A tryptophan, the largest of the side chains, lay on a beta strand of our target, among valines, isoleucines and a histidine, with charged loops nearby. That target was a DUF5655 domain-containing protein from Eubacteriales, possibly one domain of a longer chain, and the binder was a nanobody.

The target sequence: MDQEKLDLFFAKKPQLKSLFLTLDGMLRQRYGSLFFKVQKSQISFCDPRPFCWVWLPIRDGIKGRPEEYLVVSFGLDHEIRHSRLIEAVEPYPGRWTHHTIVSKETELDEELMGWILEAHEWMVNK

The starting nanobody: QVQLQESGGGLVQPGGSLRLSCAASGTDLGLNSIGWYRQAPGKERELVASIFKLGDLHYAESVEGRFTISRDNVKNTLYLQMNSLKPEDTAMYYCRDMTTKSWGQGTQVTVSS

Structure prediction before any mutation:
Amino acid sequence: MDQEKLDLFFAKKPQLKSLFLTLDGMLRQRYGSLFFKVQKSQISFCDPRPFCWVWLPIRDGIKGRPEEYLVVSFGLDHEIRHSRLIEAVEPYPGRWTHHTIVSKETELDEELMGWILEAHEWMVNK
Amino acid sequence: QVQLQESGGGLVQPGGSLRLSCAASGTDLGLNSIGWYRQAPGKERELVASIFKLGDLHYAESVEGRFTISRDNVKNTLYLQMNSLKPEDTAMYYCRDMTTKSWGQGTQVTVSS
Repeated sequence: MDQEKLDLFFAKKPQLKSLFLTLDGMLRQRYGSLFFKVQKSQISFCDPRPFCWVWLPIRDGIKGRPEEYLVVSFGLDHEIRHSRLIEAVEPYPGRWTHHTIVSKETELDEELMGWILEAHEWMVNK
Repeated sequence: QVQLQESGGGLVQPGGSLRLSCAASGTDLGLNSIGWYRQAPGKERELVASIFKLGDLHYAESVEGRFTISRDNVKNTLYLQMNSLKPEDTAMYYCRDMTTKSWGQGTQVTVSS
């Protein structure tokens, strides 16, 4: 884990780092070879290919959204329609990326984890 | 009707820069997931950079650090600043509104000495 890159990624929103680490811990508990890569605009969870991404929003103060949140996204071979998934887009035929927000630890629940585990399974089998 | 019009392509030497523009009408780029794709001869279109609806930015690994996607909501225009261009960046570049599934007609970028 590259602590320096992680601190820089969350420098303006340090409380979101703890939320990210909770997610990392939950995924690492399931996948012993899991790692993440910190890039300028995103963090990707890999085992060994990317299957789940974490982003910070570009803009704050968007009406109807929490004050601080992570954007969590994951890819599947199909669209899931659910009120919690703010967006689902198909960048390539048969590849759907789903985007949701997480503002507190209680939102790292079995429903979200179930979708991320499904995304991991799709990544392994393609 | 959604219309996307790309411009700014051309011939440039390796190491050079270009700025692509995509003017939109019939859609609000500020509310949608939008991006740039490219297609090199004999290859499938690939996503190069995007701004998703939640504001999350994505770059293909091959262009990260060299390309910058941005949006001017007043002009309803998407941009791609391309720096440190390589011959491998030669392609037709397309603007796409992913929310409406609309494509532009494309603008050619050729990187050659």

Every structure and every change in binding came from computer prediction, with nothing measured at the bench. Nanobody residues were numbered sequentially, without an antibody scheme. Each round modified the best design so far, called the template, and was judged against it.

## Round 1: His58 to Gly

We began in the binder's second hypervariable loop, CDR2, where His58, which rested against the target's Trp55, was changed to Gly. After this substitution, the predicted affinity was about the same, and the template stayed.

The glycine only grazed the target's Ser41, Gln42 and Trp55. Elsewhere, binder Gly55 made a backbone hydrogen bond with target Ile58, binder Tyr59 met target Ser41, and binder Glu61 formed a salt bridge with target Lys37. These gains may have offset the missing ring.

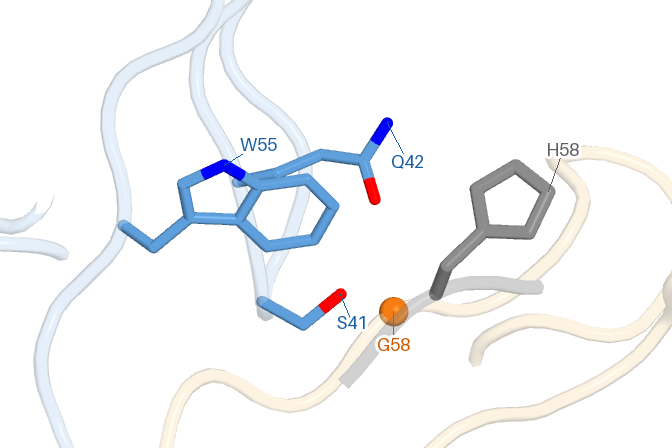
His58 to Gly beside Ser41, Gln42 and Trp55, with the old side chain in gray, the new in orange and target residues in blue. These views use one predicted model apiece and draw its polar contacts as dashes; the text counts only contacts that most of the models share.

## Round 2: Lys53 to Gly, Leu54 to Ile

Binder Lys53, which lay against the target's Glu87 and hydrogen-bonded to it through the backbone, became Gly. Its neighbor Leu54, nestled among the target's Val71, Ile86, His99 and Ile101, became Ile. Against the template, predicted binding was far weaker, and the pair was dropped.

The model could not place this nanobody reliably, so there were no contacts to interpret, and neither substitution could be singled out.

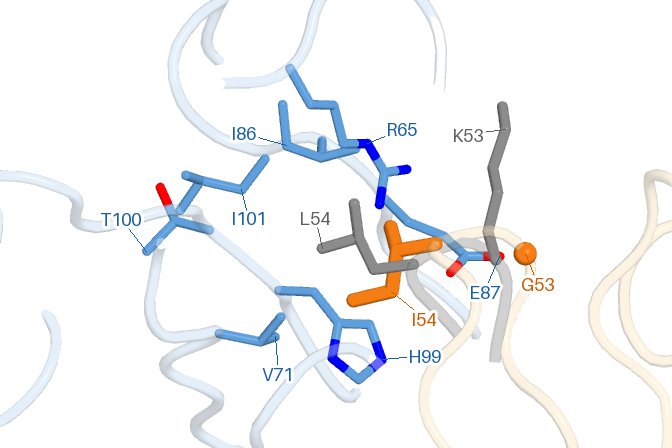
Lys53 to Gly and Leu54 to Ile, with target residues including Val71, Ile86, Glu87 and His99.

## Round 3: Asp56 to Ile

Binder Asp56 in CDR2 sat against the target's Trp55 and Val71 and hydrogen-bonded to its His99. It was replaced by Ile. The comparison came out far better in prediction, and this design became the template.

Isoleucine kept the packing on Trp55 and Val71 but gave up the hydrogen bond, and binder Glu61 paired with target Lys37. Stripping water from a carboxylate is costly, so a hydrocarbon side chain probably suited this greasy surface much better.

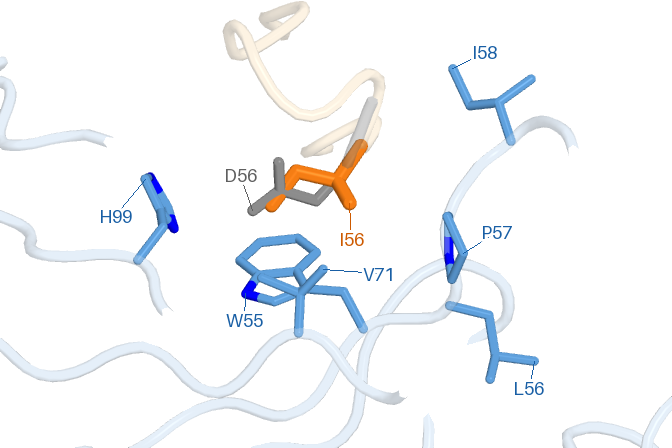
Asp56 to Ile, with target residues including Trp55, Val71 and His99.

## Round 4: Lys53 to Gly

Binder Lys53, with its packing and backbone hydrogen bond to target Glu87, was now changed to Gly by itself. When this was modeled, the complex was destabilized, so the lysine stayed.

The hydrogen bond survived, but the packing on Glu87 went. Binder Leu54 also lost target Ile101, and binder Met98 lost target Val89. Glycine may have both removed useful surface and loosened the loop.

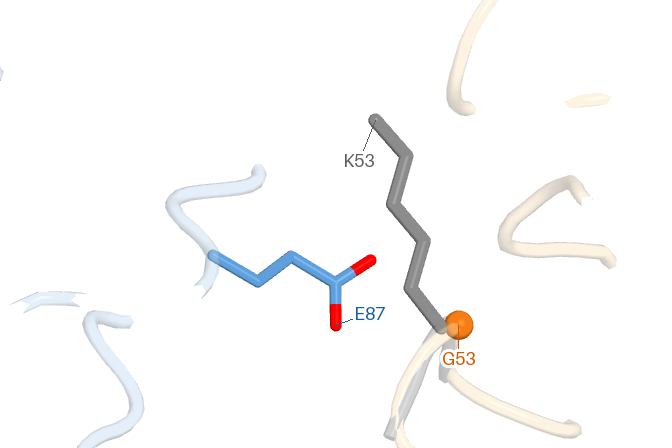
Lys53 to Gly beside the target's Glu87.

## Round 5: Phe52 to Tyr

Binder Phe52 in CDR2, whose ring covered the target's Val89 and His99, became Tyr. The variant showed essentially unchanged predicted binding and was not kept.

Tyrosine touched the same residues, although binder Met98 slipped off target Val89. The added hydroxyl found no hydrogen-bond partner and apparently contributed little.

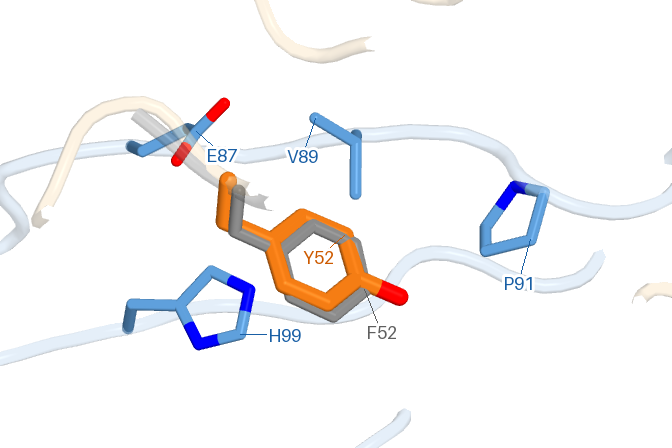
Phe52 to Tyr near the target's Glu87, Val89, Pro91 and His99.

## Round 6: Leu57 to Ile, His58 to Phe

In CDR2, binder Leu57, lying on target Ile58, became Ile, while binder His58, lying on target Trp55, became Phe. After both substitutions, the computed affinity was about level, and the template stood.

Each newcomer kept its predecessor's partner. Exchanging one aliphatic group for another, and one ring for another, seemed to leave the interface much as it was.

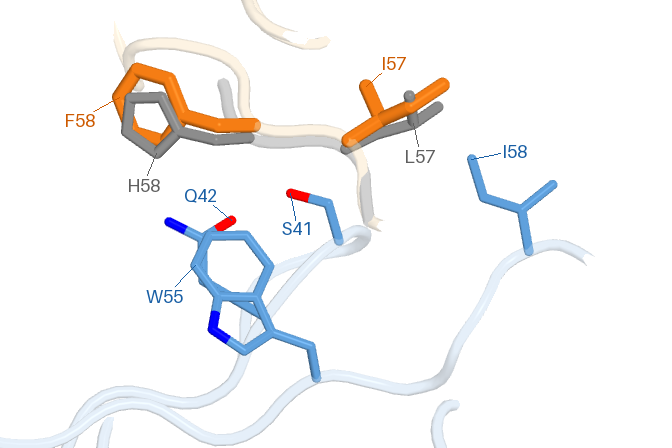
Leu57 to Ile and His58 to Phe, with the target's Ser41, Gln42, Trp55 and Ile58.

## Round 7: Ile56 to Tyr

Binder Ile56, in contact with the target's Trp55 and Val71, was changed to Tyr. Set against the template, it was predicted to bind far more weakly, and the isoleucine remained.

Tyrosine kept those contacts and also packed on and hydrogen-bonded to target His99. But the binder's Glu61, Glu64 and Met98 lost their respective interactions with the target's Lys37, Gln39 and Val89. The large ring probably shifted the whole nanobody, so local gains came at a distant cost.

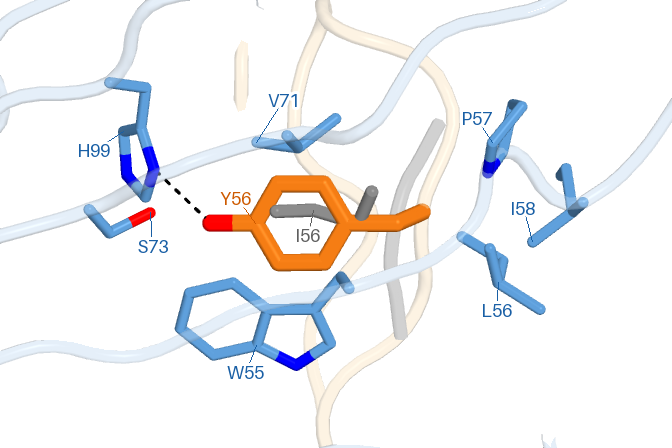
Ile56 to Tyr, with target residues including Trp55, Val71 and His99.

## Round 8: Gly55 to Val

Binder Gly55 in CDR2, joined to target Ile58 by a hydrogen bond between backbones, became Val. The prediction put this about even with the template, which was retained.

Valine preserved the bond and added packing against the target's Ile58, Arg59 and Ile62. There was evidently room for a side chain, but extra nonpolar contact alone seemed to buy little.

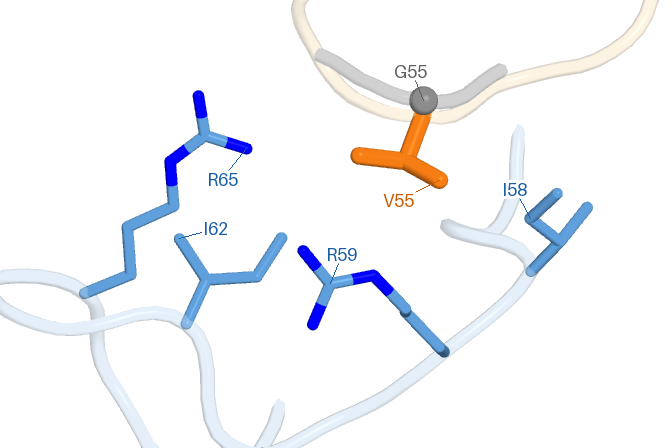
Gly55 to Val beside the target's Ile58, Arg59, Ile62 and Arg65.

## Round 9: Leu54 to Tyr, Ile56 to Leu

Binder Leu54, among the target's Val71, Ile86, His99 and Ile101, became Tyr, and binder Ile56, on the target's Trp55 and Val71, became Leu. With both modeled, the complex was greatly destabilized, and neither went forward.

Tyr54 left the hydrophobic pocket and lay against target Arg65, while Leu56 kept the earlier contacts and added His99. Binder Phe52 reached target Trp55, and binder Tyr59 made a backbone hydrogen bond to target Gln39. The vacated pocket was a plausible cause, though the two substitutions were not separated.

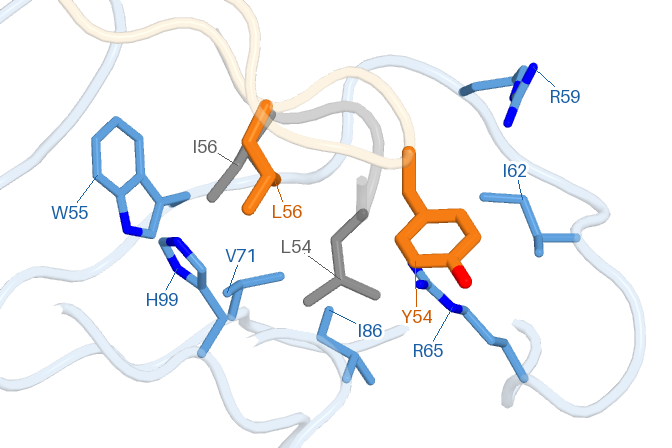
Leu54 to Tyr and Ile56 to Leu, with target residues including Trp55, Arg65, Val71 and Ile86.

## Round 10: Ser33 to Tyr

Over in CDR1, binder Ser33, which hydrogen-bonded to target Glu87, was replaced by Tyr. This variant showed far poorer predicted binding and was set aside.

The hydrogen bond vanished, and tyrosine settled on target Val89. Binder Phe52 moved from Val89 to target Trp55, while binder Leu54 lost the target's His99 and Ile101. The bulky ring appeared to have crowded CDR2 out of position.

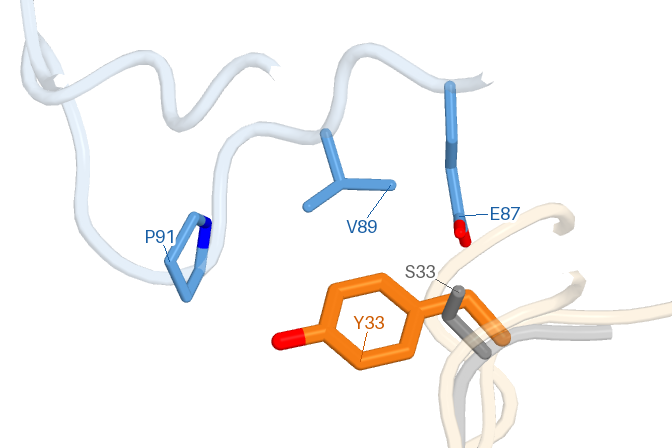
Ser33 to Tyr near the target's Glu87, Val89 and Pro91.

## Round 11: Leu57 to Tyr

Binder Leu57, resting on target Ile58, became Tyr. After the substitution, the expected affinity was about the same, so the leucine stayed.

Tyrosine simply took over the contact with Ile58. Since isoleucine had also been tolerated here, the position seemed indifferent to the shape of its nonpolar surface.

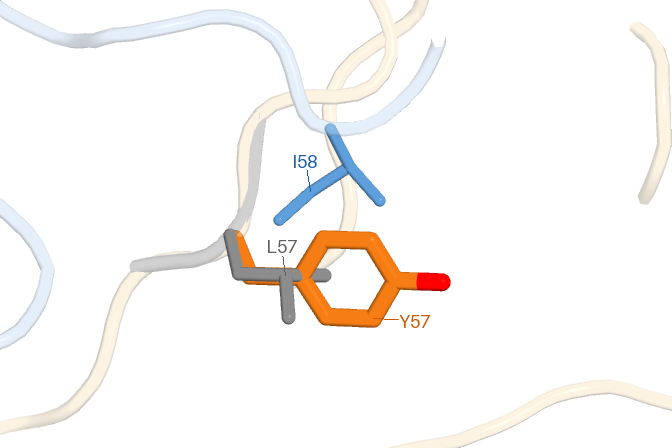
Leu57 to Tyr beside the target's Ile58.

## Round 12: Gly55 to Glu

Binder Gly55, with its backbone hydrogen bond to target Ile58, was changed to Glu. Versus the template, predicted binding was stronger, and Glu55 joined Ile56 in a new template.

Glutamate kept the backbone bond, lay along target Arg59 and formed a salt bridge with it. Valine had touched that same arginine without benefit, which suggested that the complementary charge made the difference.

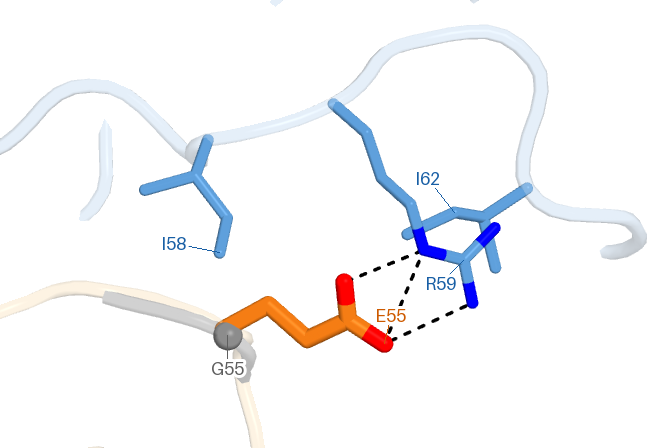
Glu in place of Gly55, beside the target's Ile58, Arg59 and Ile62.

## Round 13: Phe52 to Tyr

Binder Phe52, still on the target's Val89 and His99, was changed to Tyr in this new background. The computed result was about equivalent, and the template was unchanged.

Tyrosine held both contacts and also touched target Glu87. Once again, the hydroxyl seemed to be accommodated without adding much.

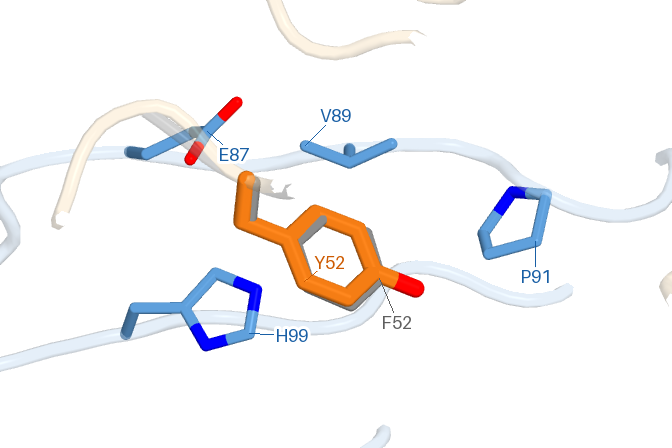
Phe52 to Tyr with the target's Glu87, Val89, Pro91 and His99.

## Round 14: Phe52 to Ile

The same binder Phe52, spanning the target's Val89 and His99, next became Ile. In the model, the complex was destabilized, and the phenylalanine was kept.

Isoleucine touched the target's Glu87 and His99 but no longer Val89. The shorter, branched side chain probably lacked the reach to cover that valine.

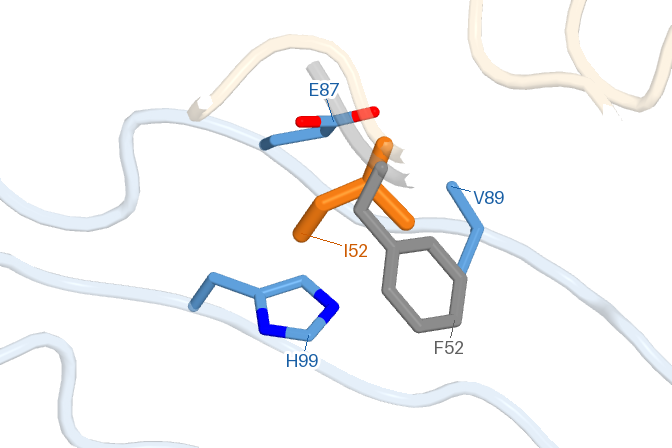
Phe52 to Ile near the target's Glu87, Val89 and His99.

## Round 15: Leu54 to Ile, His58 to Gly

Binder Leu54, in the pocket formed by the target's Val71, Ile86, His99 and Ile101, became Ile, and binder His58, on target Trp55, became Gly. The double variant showed better predicted binding and became the template.

Ile54 lost Ile101 but held the rest of the pocket, and its backbone hydrogen-bonded to the target's Arg65 and Glu87. Gly58 just brushed the target's Ser41, Gln42 and Trp55, while binder Tyr59 gained a backbone hydrogen bond to target Gln39. The loop may have seated more closely. Both substitutions had appeared in earlier backgrounds without a gain, and neither could take sole credit here.

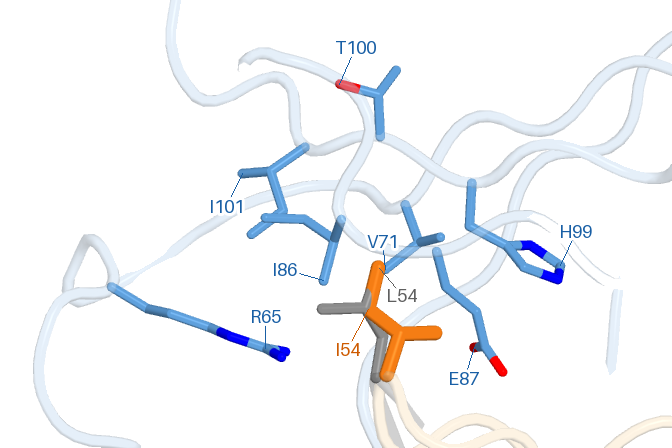
Leu54 to Ile, with target residues including Arg65, Val71, Ile86, Glu87 and His99.

## Round 16: Phe52 to Met

Binder Phe52, against the target's Val89 and His99, was replaced by Met. After this substitution, the predicted affinity was about the same, and the template stood.

Methionine kept Val89 and let go of His99. Together with the tyrosine and isoleucine results, this suggested that reaching Val89 mattered more than having an aromatic ring.

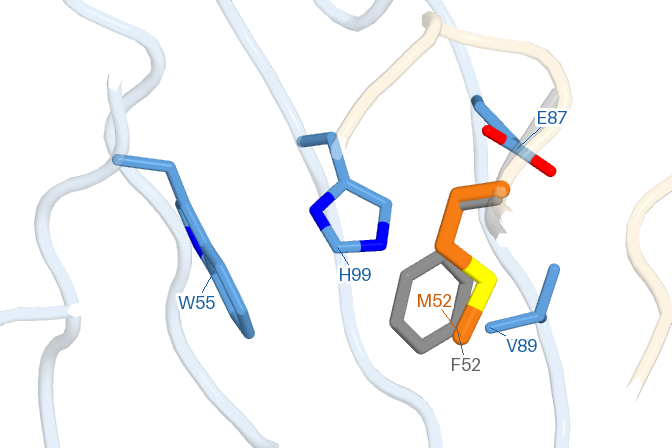
Phe52 to Met near the target's Trp55, Glu87, Val89 and His99.

## What the target asked of a binder

The best design came from round 15 and carried Leu54 to Ile, Gly55 to Glu, Asp56 to Ile and His58 to Gly. It was predicted to bind far better than the starting nanobody, with a confidently modeled interface.

Its sequence: QVQLQESGGGLVQPGGSLRLSCAASGTDLGLNSIGWYRQAPGKERELVASIFKIEILGYAESVEGRFTISRDNVKNTLYLQMNSLKPEDTAMYYCRDMTTKSWGQGTQVTVSS

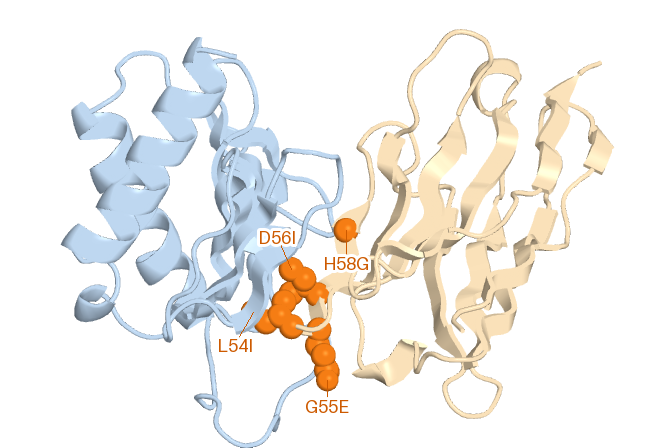
The final complex, with the target in pale blue, the binder in pale orange and the side chains that differ from the start as orange spheres.

CDR2 carried much of the interface. There, the predictions favored compact hydrophobic side chains at binder positions 54 and 56, facing the target's Trp55, Val71, Ile86 and His99, with an acid between them at position 55 to meet target Arg59. Binder position 52 did best with a largely nonpolar side chain able to reach target Val89, while positions 57 and 58 were tolerant.

Around this core, the predictions favored keeping the binder's Ser33 and Lys53 beside target Glu87. Untested supporting contacts ran from the binder's framework to the target's Lys37, Gln39, Pro91 and Tyr92, and from CDR3 to its Glu90 and Pro91.

On the binder, the models argued against Asp at 56, Gly at 53, Ile at 52, and Tyr at 33, at 56 and probably at 54. Overall, they favored side chains that fitted the hydrophobic patch without crowding it, and a matching charge at its rim.